Notebook: a nanobody on the acidic and basic face of EIIBCA-Bgl

A glutamate on an exposed strand gives this site on EIIBCA-Bgl, a bacterial sugar-transport protein, its most distinctive feature. Other acids lie in the same site, and several arginines sit close by, so a binder here meets both signs of charge.

Target, EIIBCA-Bgl (possibly one domain of it): MLSPLAGDVVKLSSISDVAFSSGSLGQGVAIEPTEGRLVAPVSGTVSALFPTHHAIGITTETGAEVLIHIGMDTVQLEGKHFKAHVAQGEFVEKGQLLIEFDLDAIIRSGRALTTPVIVTNRKQIAPSQASRVQTGEALFVINE
Starting nanobody: EVQLVESGGGLVQAGGSLRLSCVASGITHSLSIMAWYRQPPGNERDWVATIRYATLTYADSVKGRFTVSRDNAKNTLYLQMNSLEPEDTATYYCWDNRPNIWGQGTLVTVSS

The predicted pose of the binder on its target:
């Protein structure tokens, strides 16, 4: 699985939102994005695209589900500062641009940029040891 | 646990200057993204300035008068406020992007 974002890789446990930090949604990391571009970390079907475009789910052909949630409380922006380039149900190739977002506008609204990248239905994930990634660099190994 | 403590608020005459400080304690990570907000009496919290890595951005109402800066060795964020106006009267809050926390605020009162 490739990194969907450029930025610093941080632990989910460093997030104050318990829904993400507790591991109850699955295993993964968070990324502090340095660029407002979210690309497909895997090839698969867009199984969920929130109407506000702040979160997206991709399901691989093996059934692995990857959830990416841009920032904290960003559903409250009601779609402002997000632009989706894909639709729910669409097949996407890894590296394909999915969502663009305005980092500075999100911060100006009083909301954090920390972005969980979670595999919701797999127990065995081997995270990369990199502390900073570019889009398309290795982020996880998903053990099937 | 990460805590933010603002200081440097007070009473100042219009045209005067203040420097606010925000000391972060309990840090286990880099302070890459921090910001200042303010809440005027009886109003909503407004964004003032952001430092994101090396990039500085300001609200239009404070450009040219306020300067945000950071001393990473001291884990301290600063807001230099010059040419203060009565409209700058507010409680000023420091914010840290991760773990998404706010300080308790420091009151700035600008009298005419």
């Amino acid at each position: 699985m490739l990194s969907p974002l450029a930025g610093d890789v941080v632990k989910l446990s460093s997030i104050s939102d318990v829904a993400f930090s507790s591991g109850s949604l699955g295993q993964g990391v968070a990324i502090e994005p340095t660029e407002g571009r979210l690309v497909a970390p895997v090839s698969g079907t867009v199984s969920a695209l929130f109407p506000t475009h702040h979160a997206i789910g991709i399901t691989t052909e093996t059934g692995a589900e990857v959830l990416i949630h841009i920032g904290m409380d960003t559903v409250q922006l009601e779609g402002k500062h997000f632009k989706a380039h894909v639709a729910q149900g669409e097949f996407v190739e890894k590296g394909q641009l999915l969502i663009e977002f305005d980092l500075d506008a999100i911060i100006r609204s009083g909301r954090a940029l920390t972005t969980p990248v979670i595999v919701t239905n797999r127990k065995q994930i081997a995270p990369s040891q990199a502390s900073r990634v570019q889009t398309g660099e290795a982020l996880f190994v998903i053990n099937e | 646990e990460v805590q933010l403590v603002e200081s440097g608020g007070g009473l100042v005459q219009a045209g005067g200057s203040l420097r606010l400080s925000c000391v972060a304690s309990g840090i286990t990570h880099s302070l890459s993204i921090m910001a200042w907000y303010r809440q005027p009496p009886g109003n909503e919290r407004d964004w003032v300035a952001t430092i994101r890595y090396a990039t500085l951005t300001y609200a239009d109402s404070v450009k040219g008068r306020f300067t945000v800066s950071r001393d990473n060795a001291k884990n301290t964020l600063y807001l230099q406020m010059n040419s203060l106006e009565p409209e700058d009267t507010a409680t000023y809050y420091c914010w840290d992007n991760r773990p998404n926390i706010w300080g308790q605020g420091t009151l700035v009162t600008v009298s005419s």

No measured affinities support the outcomes below; they are computed, and so are the structures. Residues are numbered sequentially along each chain.

The glutamate is target Glu32. In the starting model, binder Arg98 in CDR3 forms a salt bridge with it, and Asn97 hydrogen-bonds to it. CDR2 reaches two more target acids: Tyr53 hydrogen-bonds to Asp8, and Arg52 pairs with Asp104. Trp95 in CDR3 covers target Ile107, Arg111 and Ala112, while framework residues Tyr37, Trp47 and Trp102 line the helix and loop around Arg108 and Gly110. This design is the first baseline.

1. The first variant carries Tyr53Trp in CDR2. In the baseline, Tyr53 hydrogen-bonds to target Asp8 and rests against Thr34. Computed binding goes down by a large margin, and the baseline stands. Trp53 still lies against Asp8 and Thr34, but the hydrogen bond is gone. Losing that polar link to an acid is the likely cause, since contact area alone does not make up for it.

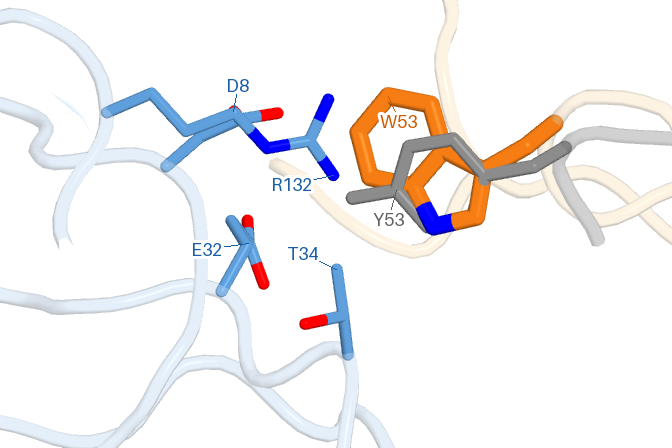
Close-up of Tyr53Trp, with the old side chain in gray, the new one in orange and target residues Asp8, Glu32, Thr34 and Arg132 in blue. Only one of the repeated predictions is pictured each time, with dashes for its possible hydrogen bonds; the text goes by what most predictions agree on, which may be fewer bonds.

2. Two mutations come together, Ile33Phe in CDR1 and Asn97His in CDR3. Ile33 only grazes target Ile107 and Leu113; Asn97 hydrogen-bonds to Glu32 and to the backbone of Leu113, and touches Ala112. The pair is expected to hurt badly, so the baseline does not change. Phe33 now sits firmly on Ile107 and Leu113, and His97 keeps the Leu113 bond but not the one to Glu32. Elsewhere, Arg52 gives up its salt bridge with Asp104 and bonds to the backbone of Pro33 instead. The larger side chains may disturb the neighboring contacts, though the two effects cannot be separated.

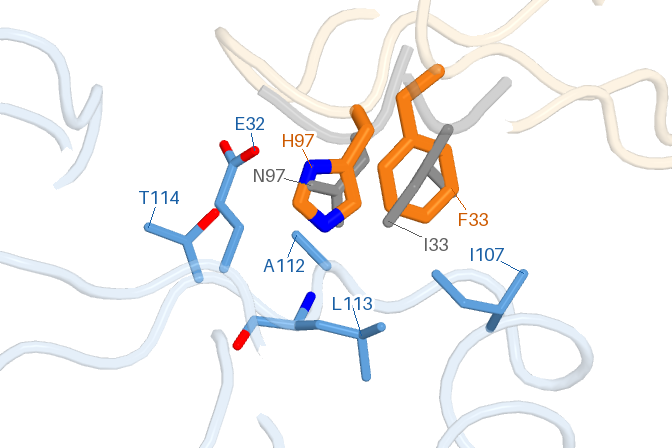
Close-up of Ile33Phe + Asn97His, with target residues Glu32, Ile107, Ala112, Leu113 and Thr114.

3. Asn100Thr changes a CDR3 residue that lies against target Ala112. This variant ranks level with the baseline, which is kept. Thr100 holds the Ala112 contact, and its backbone takes over the hydrogen bond to Ser16 that the backbone of Pro99 made before. A small polar residue replaces another, which probably explains why so little changes.

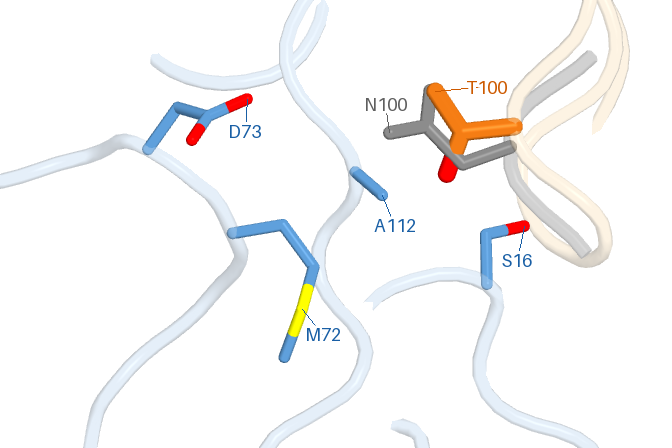
Close-up of Asn100Thr, with target residues Ser16, Met72, Asp73 and Ala112.

4. Tyr53Phe returns to the CDR2 position of the first variant and removes only the hydroxyl from the tyrosine, which bonds to Asp8 and touches Thr34. Computed binding again drops a long way, and the mutation is not carried forward. Phe53 still rests on Thr34 but has no bond to Asp8. As the ring is retained, the hydroxyl appears to be what matters.

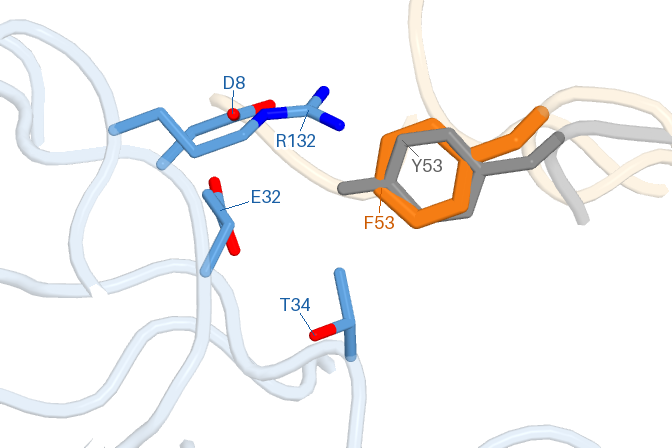
Close-up of Tyr53Phe, with target residues Asp8, Glu32, Thr34 and Arg132.

5. Arg98Asn shortens the CDR3 arginine that forms a salt bridge with Glu32, hydrogen-bonds to Ser14 and lies along Val10. The prediction shows no real change, and the baseline keeps its arginine. Asn98 hydrogen-bonds to Glu32, while Arg52 gains a bond to the backbone of Thr34 and contact with Leu103. The surviving polar link to Glu32, perhaps helped by these gains, may offset the lost charge.

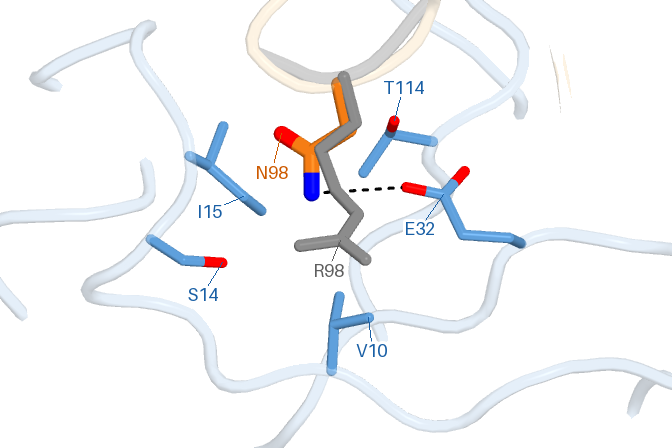
Close-up of Arg98Asn, with target residues Val10, Ser14, Ile15, Glu32 and Thr114.

6. Ile33Val + Asn97Leu trims the CDR1 isoleucine that grazes Ile107 and Leu113, and replaces the CDR3 asparagine that bonds to Glu32 and to the backbone of Leu113. The pair is expected to hurt severely, leaving the baseline as it was. The model cannot place this complex reliably, so no new contacts can be read. Leucine cannot hydrogen-bond through its side chain, which is a plausible cause, but the valine is not cleared.

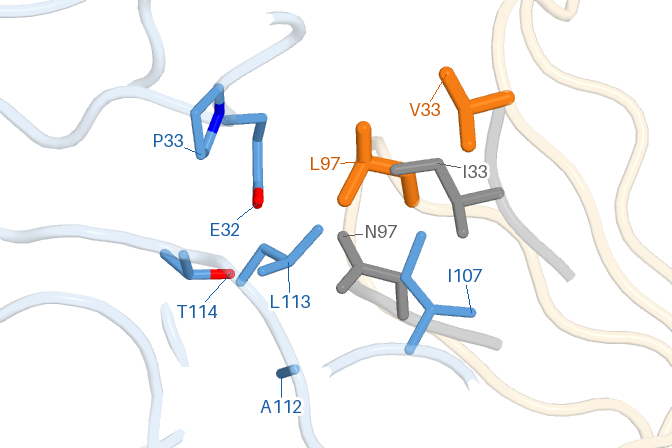
Close-up of Ile33Val + Asn97Leu, with target residues Glu32, Pro33, Ile107, Ala112, Leu113 and Thr114.

7. Arg98Lys keeps a positive charge at the CDR3 position that reaches Glu32, Ser14 and Val10. Computed binding falls steeply, and the arginine stays in the baseline. Lys98 still lies against Val10 and Glu32, yet both the salt bridge and the Ser14 hydrogen bond are missing. Asn98 did bond to Glu32, so a formed polar link seems to count for more here than charge alone.

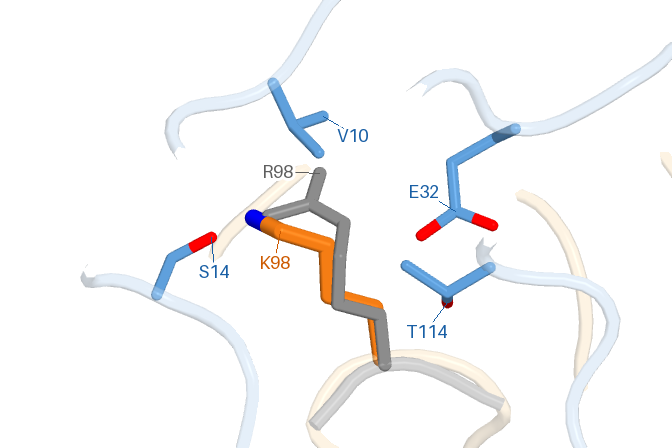
Close-up of Arg98Lys, with target residues Val10, Ser14, Glu32 and Thr114.

8. Thr50Trp + Pro99Thr joins a CDR2 change to a CDR3 change. Thr50 sits against Ile107, and the backbone of Pro99 hydrogen-bonds to Ser16. This variant is expected to hurt a great deal, and neither mutation is retained. No dependable placement comes out of the model. Tryptophan is far bulkier than threonine and may not fit beside the helix, although the change at position 99 could also contribute.

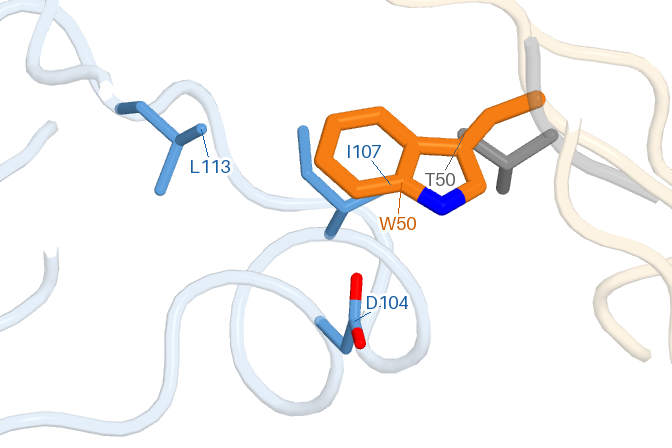
Close-up of Thr50Trp, with target residues Asp104, Ile107 and Leu113.

9. Arg52Ala + Asn100Arg removes a CDR2 arginine that pairs with Asp104 and puts a new arginine in CDR3, where Asn100 touches Ala112. Computed binding goes down sharply; the baseline is unchanged. The complex has no trustworthy pose. Alanine cannot replace the salt bridge, and Arg100 adds positive charge in a region that holds target Arg111. Either could be responsible.

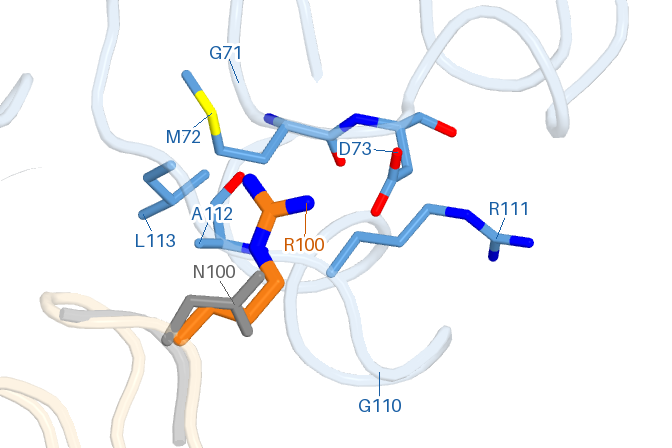
Close-up of Asn100Arg, laid onto the earlier design's pose, with target residues Gly71, Met72, Asp73, Gly110, Arg111, Ala112 and Leu113.

10. Ser32Pro + Asn100Gly alters CDR1 and CDR3. Ser32 grazes Asp8, and Asn100 rests on Ala112. The pair is expected to hurt, though less drastically than many of the variants above, and the baseline remains in use. Neither Pro32 nor Gly100 keeps a steady contact with the target. Glycine has no side chain to cover Ala112, a likely part of the loss, but proline's share is unknown.

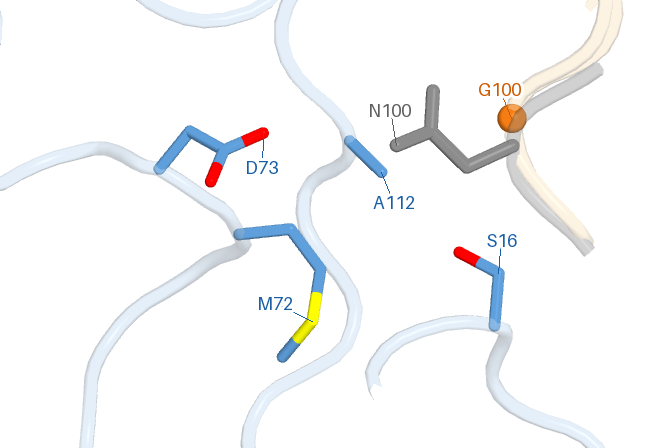
Close-up of Asn100Gly, with target residues Ser16, Met72, Asp73 and Ala112.

11. Arg52Thr tests the CDR2 arginine by itself, removing the partner of Asp104. Computed binding goes down by a wide margin, and Arg52 stays in the baseline. The model again finds no reliable placement. Threonine has no charge to offer the aspartate, so the lost salt bridge is the simplest explanation.

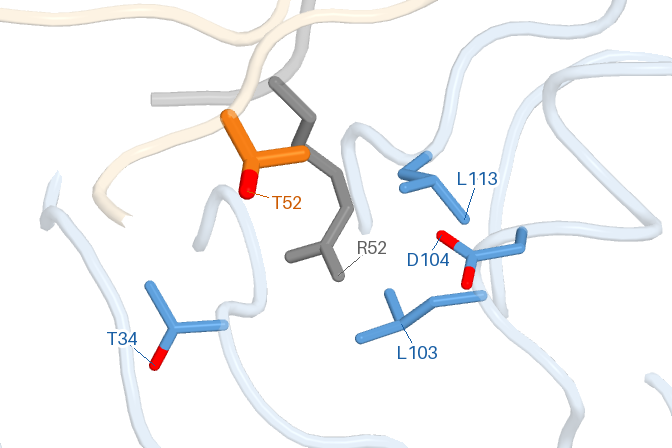
Close-up of Arg52Thr, with target residues Thr34, Leu103, Asp104 and Leu113.

12. Thr50Ile + Asn100Leu makes two contact positions greasier: Thr50 against Ile107 in CDR2, and Asn100 against Ala112 in CDR3. The variant is expected to hurt to a clear but not extreme degree, and is set aside. Ile50 reaches both Ile107 and Arg108, and Leu100 still covers Ala112. However, Trp95 leaves Ala112, and the backbone of Pro99 loses its bond to Ser16. The added bulk may shift CDR3, but the pair does not show which mutation is to blame.

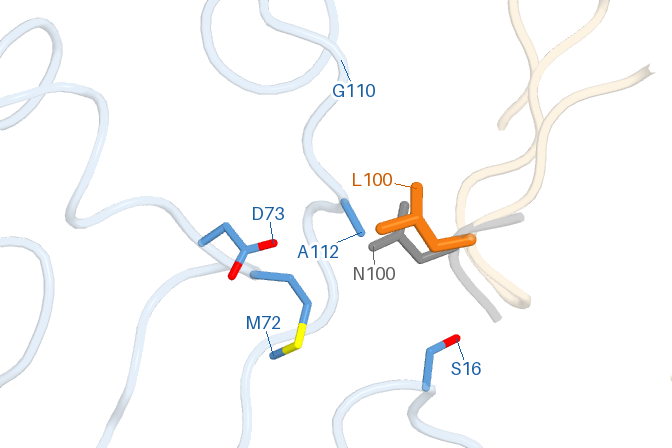
Close-up of Asn100Leu, with target residues Ser16, Met72, Asp73, Gly110 and Ala112.

13. Ser32Lys places a long, positively charged side chain in CDR1, where the serine merely grazes Asp8. Computed binding goes up, and this variant becomes the new baseline. Lys32 forms a salt bridge with Asp8, even though target Arg132, of like charge, is close. Attraction to the acid probably outweighs that repulsion.

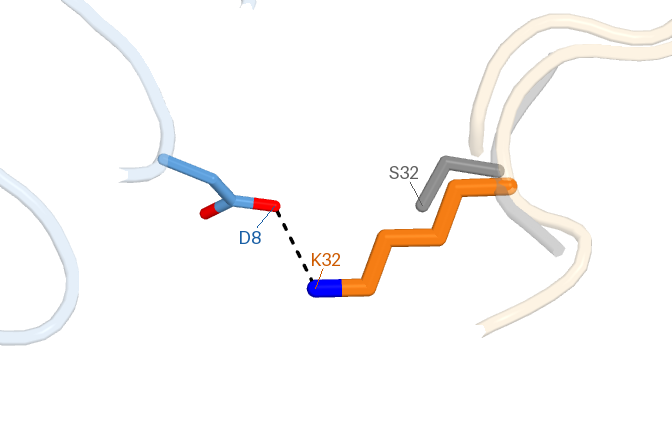
Close-up of Ser32Lys, with target residue Asp8.

14. Ala35Gly + Pro99Asn is built on the lysine design. Ala35, in CDR1, skims Ile107; the backbone of Pro99, in CDR3, bonds to Ser16. The pair is expected to help, and both mutations enter the baseline. Gly35 has no steady contact, and Asn99 comes only lightly near Ser16. The listed contacts therefore do not explain the gain, and neither mutation can claim it alone.

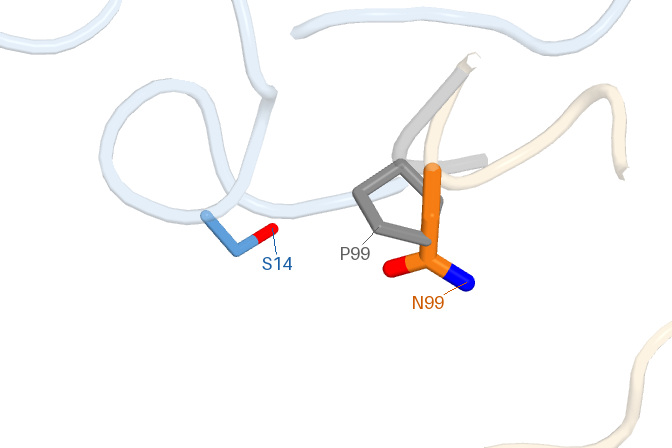
Close-up of Pro99Asn, with target residue Ser14.

15. Trp95Asn + Asn97Tyr rewrites the middle of CDR3. Trp95 covers Ile107, Gly110, Arg111 and Ala112, while Asn97 bonds to Glu32 and to the backbone of Leu113. Computed binding collapses, and the baseline holds. No dependable pose remains. Asparagine offers far less surface than tryptophan, and tyrosine is much larger than the asparagine it replaces; the two faults cannot be told apart.

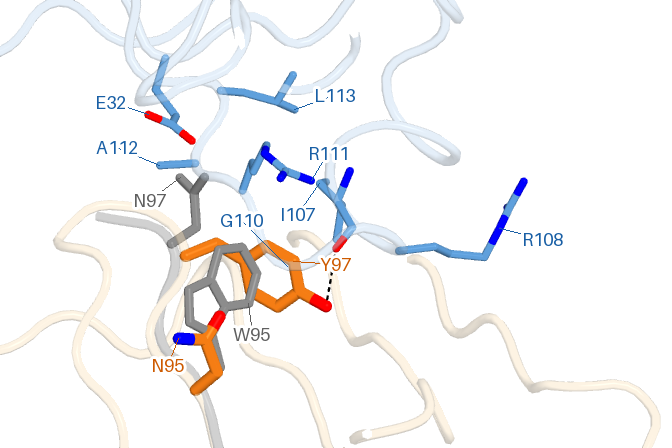
Close-up of Trp95Asn + Asn97Tyr, with target residues Glu32, Ile107, Arg108, Gly110, Arg111, Ala112 and Leu113.

16. Arg98Trp revisits CDR3. In the current baseline, Arg98 hydrogen-bonds to Ser14 and lies against Val10 and Glu32, without the earlier salt bridge. The mutation is expected to hurt plainly, and is not adopted. Trp98 keeps contact with Val10 and Glu32 but makes no hydrogen bond. As with lysine, contact without a polar link seems insufficient.

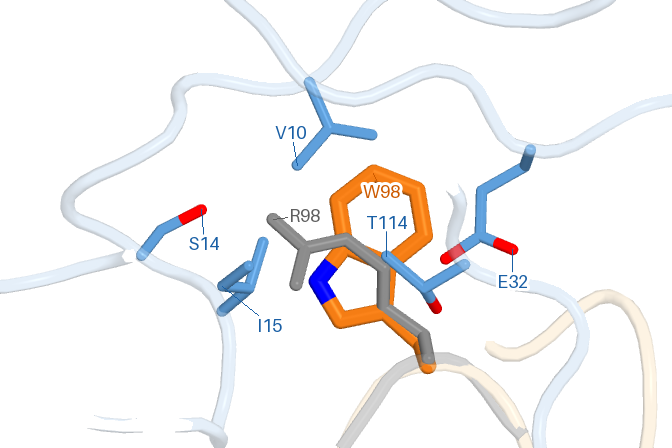
Close-up of Arg98Trp, with target residues Val10, Ser14, Ile15, Glu32 and Thr114.

17. Lys32Arg + Thr50Ile swaps one positive residue for another in CDR1 and enlarges the CDR2 threonine beside Ile107. The prediction is essentially level, so the baseline keeps Lys32 and Thr50. Arg32 retains the salt bridge with Asp8 and the nearby like charge of Arg132. Ile50 touches Ile107 and Arg108, and Asn97 also reaches Ile107. Preserved charge at position 32 fits the flat result.

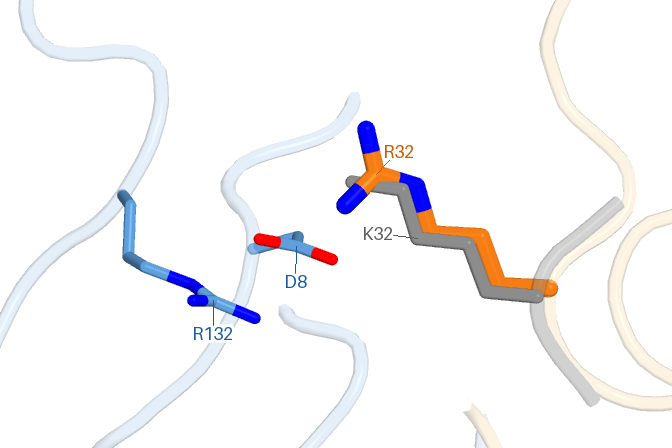
Close-up of Lys32Arg, with target residues Asp8 and Arg132.

The overall best is the design reached at variant 14, carrying Ser32Lys + Ala35Gly + Pro99Asn. Its computed binding is far better than the starting design's, and its predicted interface is confident.

Final nanobody: EVQLVESGGGLVQAGGSLRLSCVASGITHSLKIMGWYRQPPGNERDWVATIRYATLTYADSVKGRFTVSRDNAKNTLYLQMNSLEPEDTATYYCWDNRNNIWGQGTLVTVSS

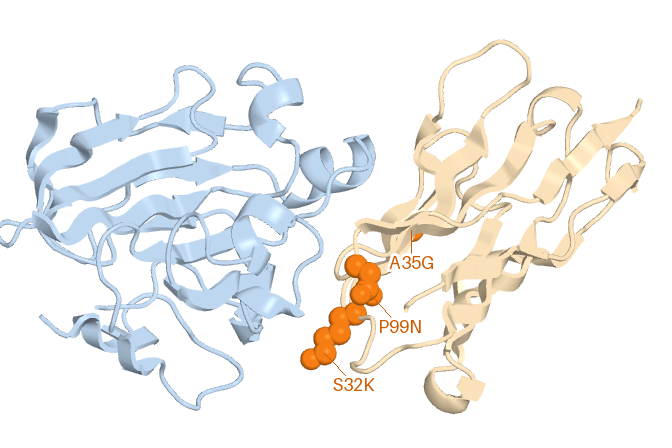
The whole final complex, target in pale blue and binder in pale orange, with the side chains that differ from the start as orange spheres.

What this target wants, as far as the predictions go, is a binder that answers its acids with specific polar partners. They favor a positive side chain at 32 for Asp8, tyrosine at 53 for the same acid, and arginine at 52 for Asp104. Position 98 should form a hydrogen bond: arginine and asparagine serve, while lysine and tryptophan, which only make contact, do not. Trp95 and Asn97 appear to anchor CDR3 over the helix, the neighboring loop and Glu32, but every change there came in a pair, so their separate weights remain uncertain. Position 100 accepts a small polar residue; glycine, leucine and arginine all appeared in losing pairs. At 50, threonine is safe and isoleucine may be tolerated, while tryptophan is doubtful. Glycine at 35 with asparagine at 99 is favored only as a pair, for reasons the contacts leave open. Above all, the predictions advise against trading a polar link to an acid for mere bulk.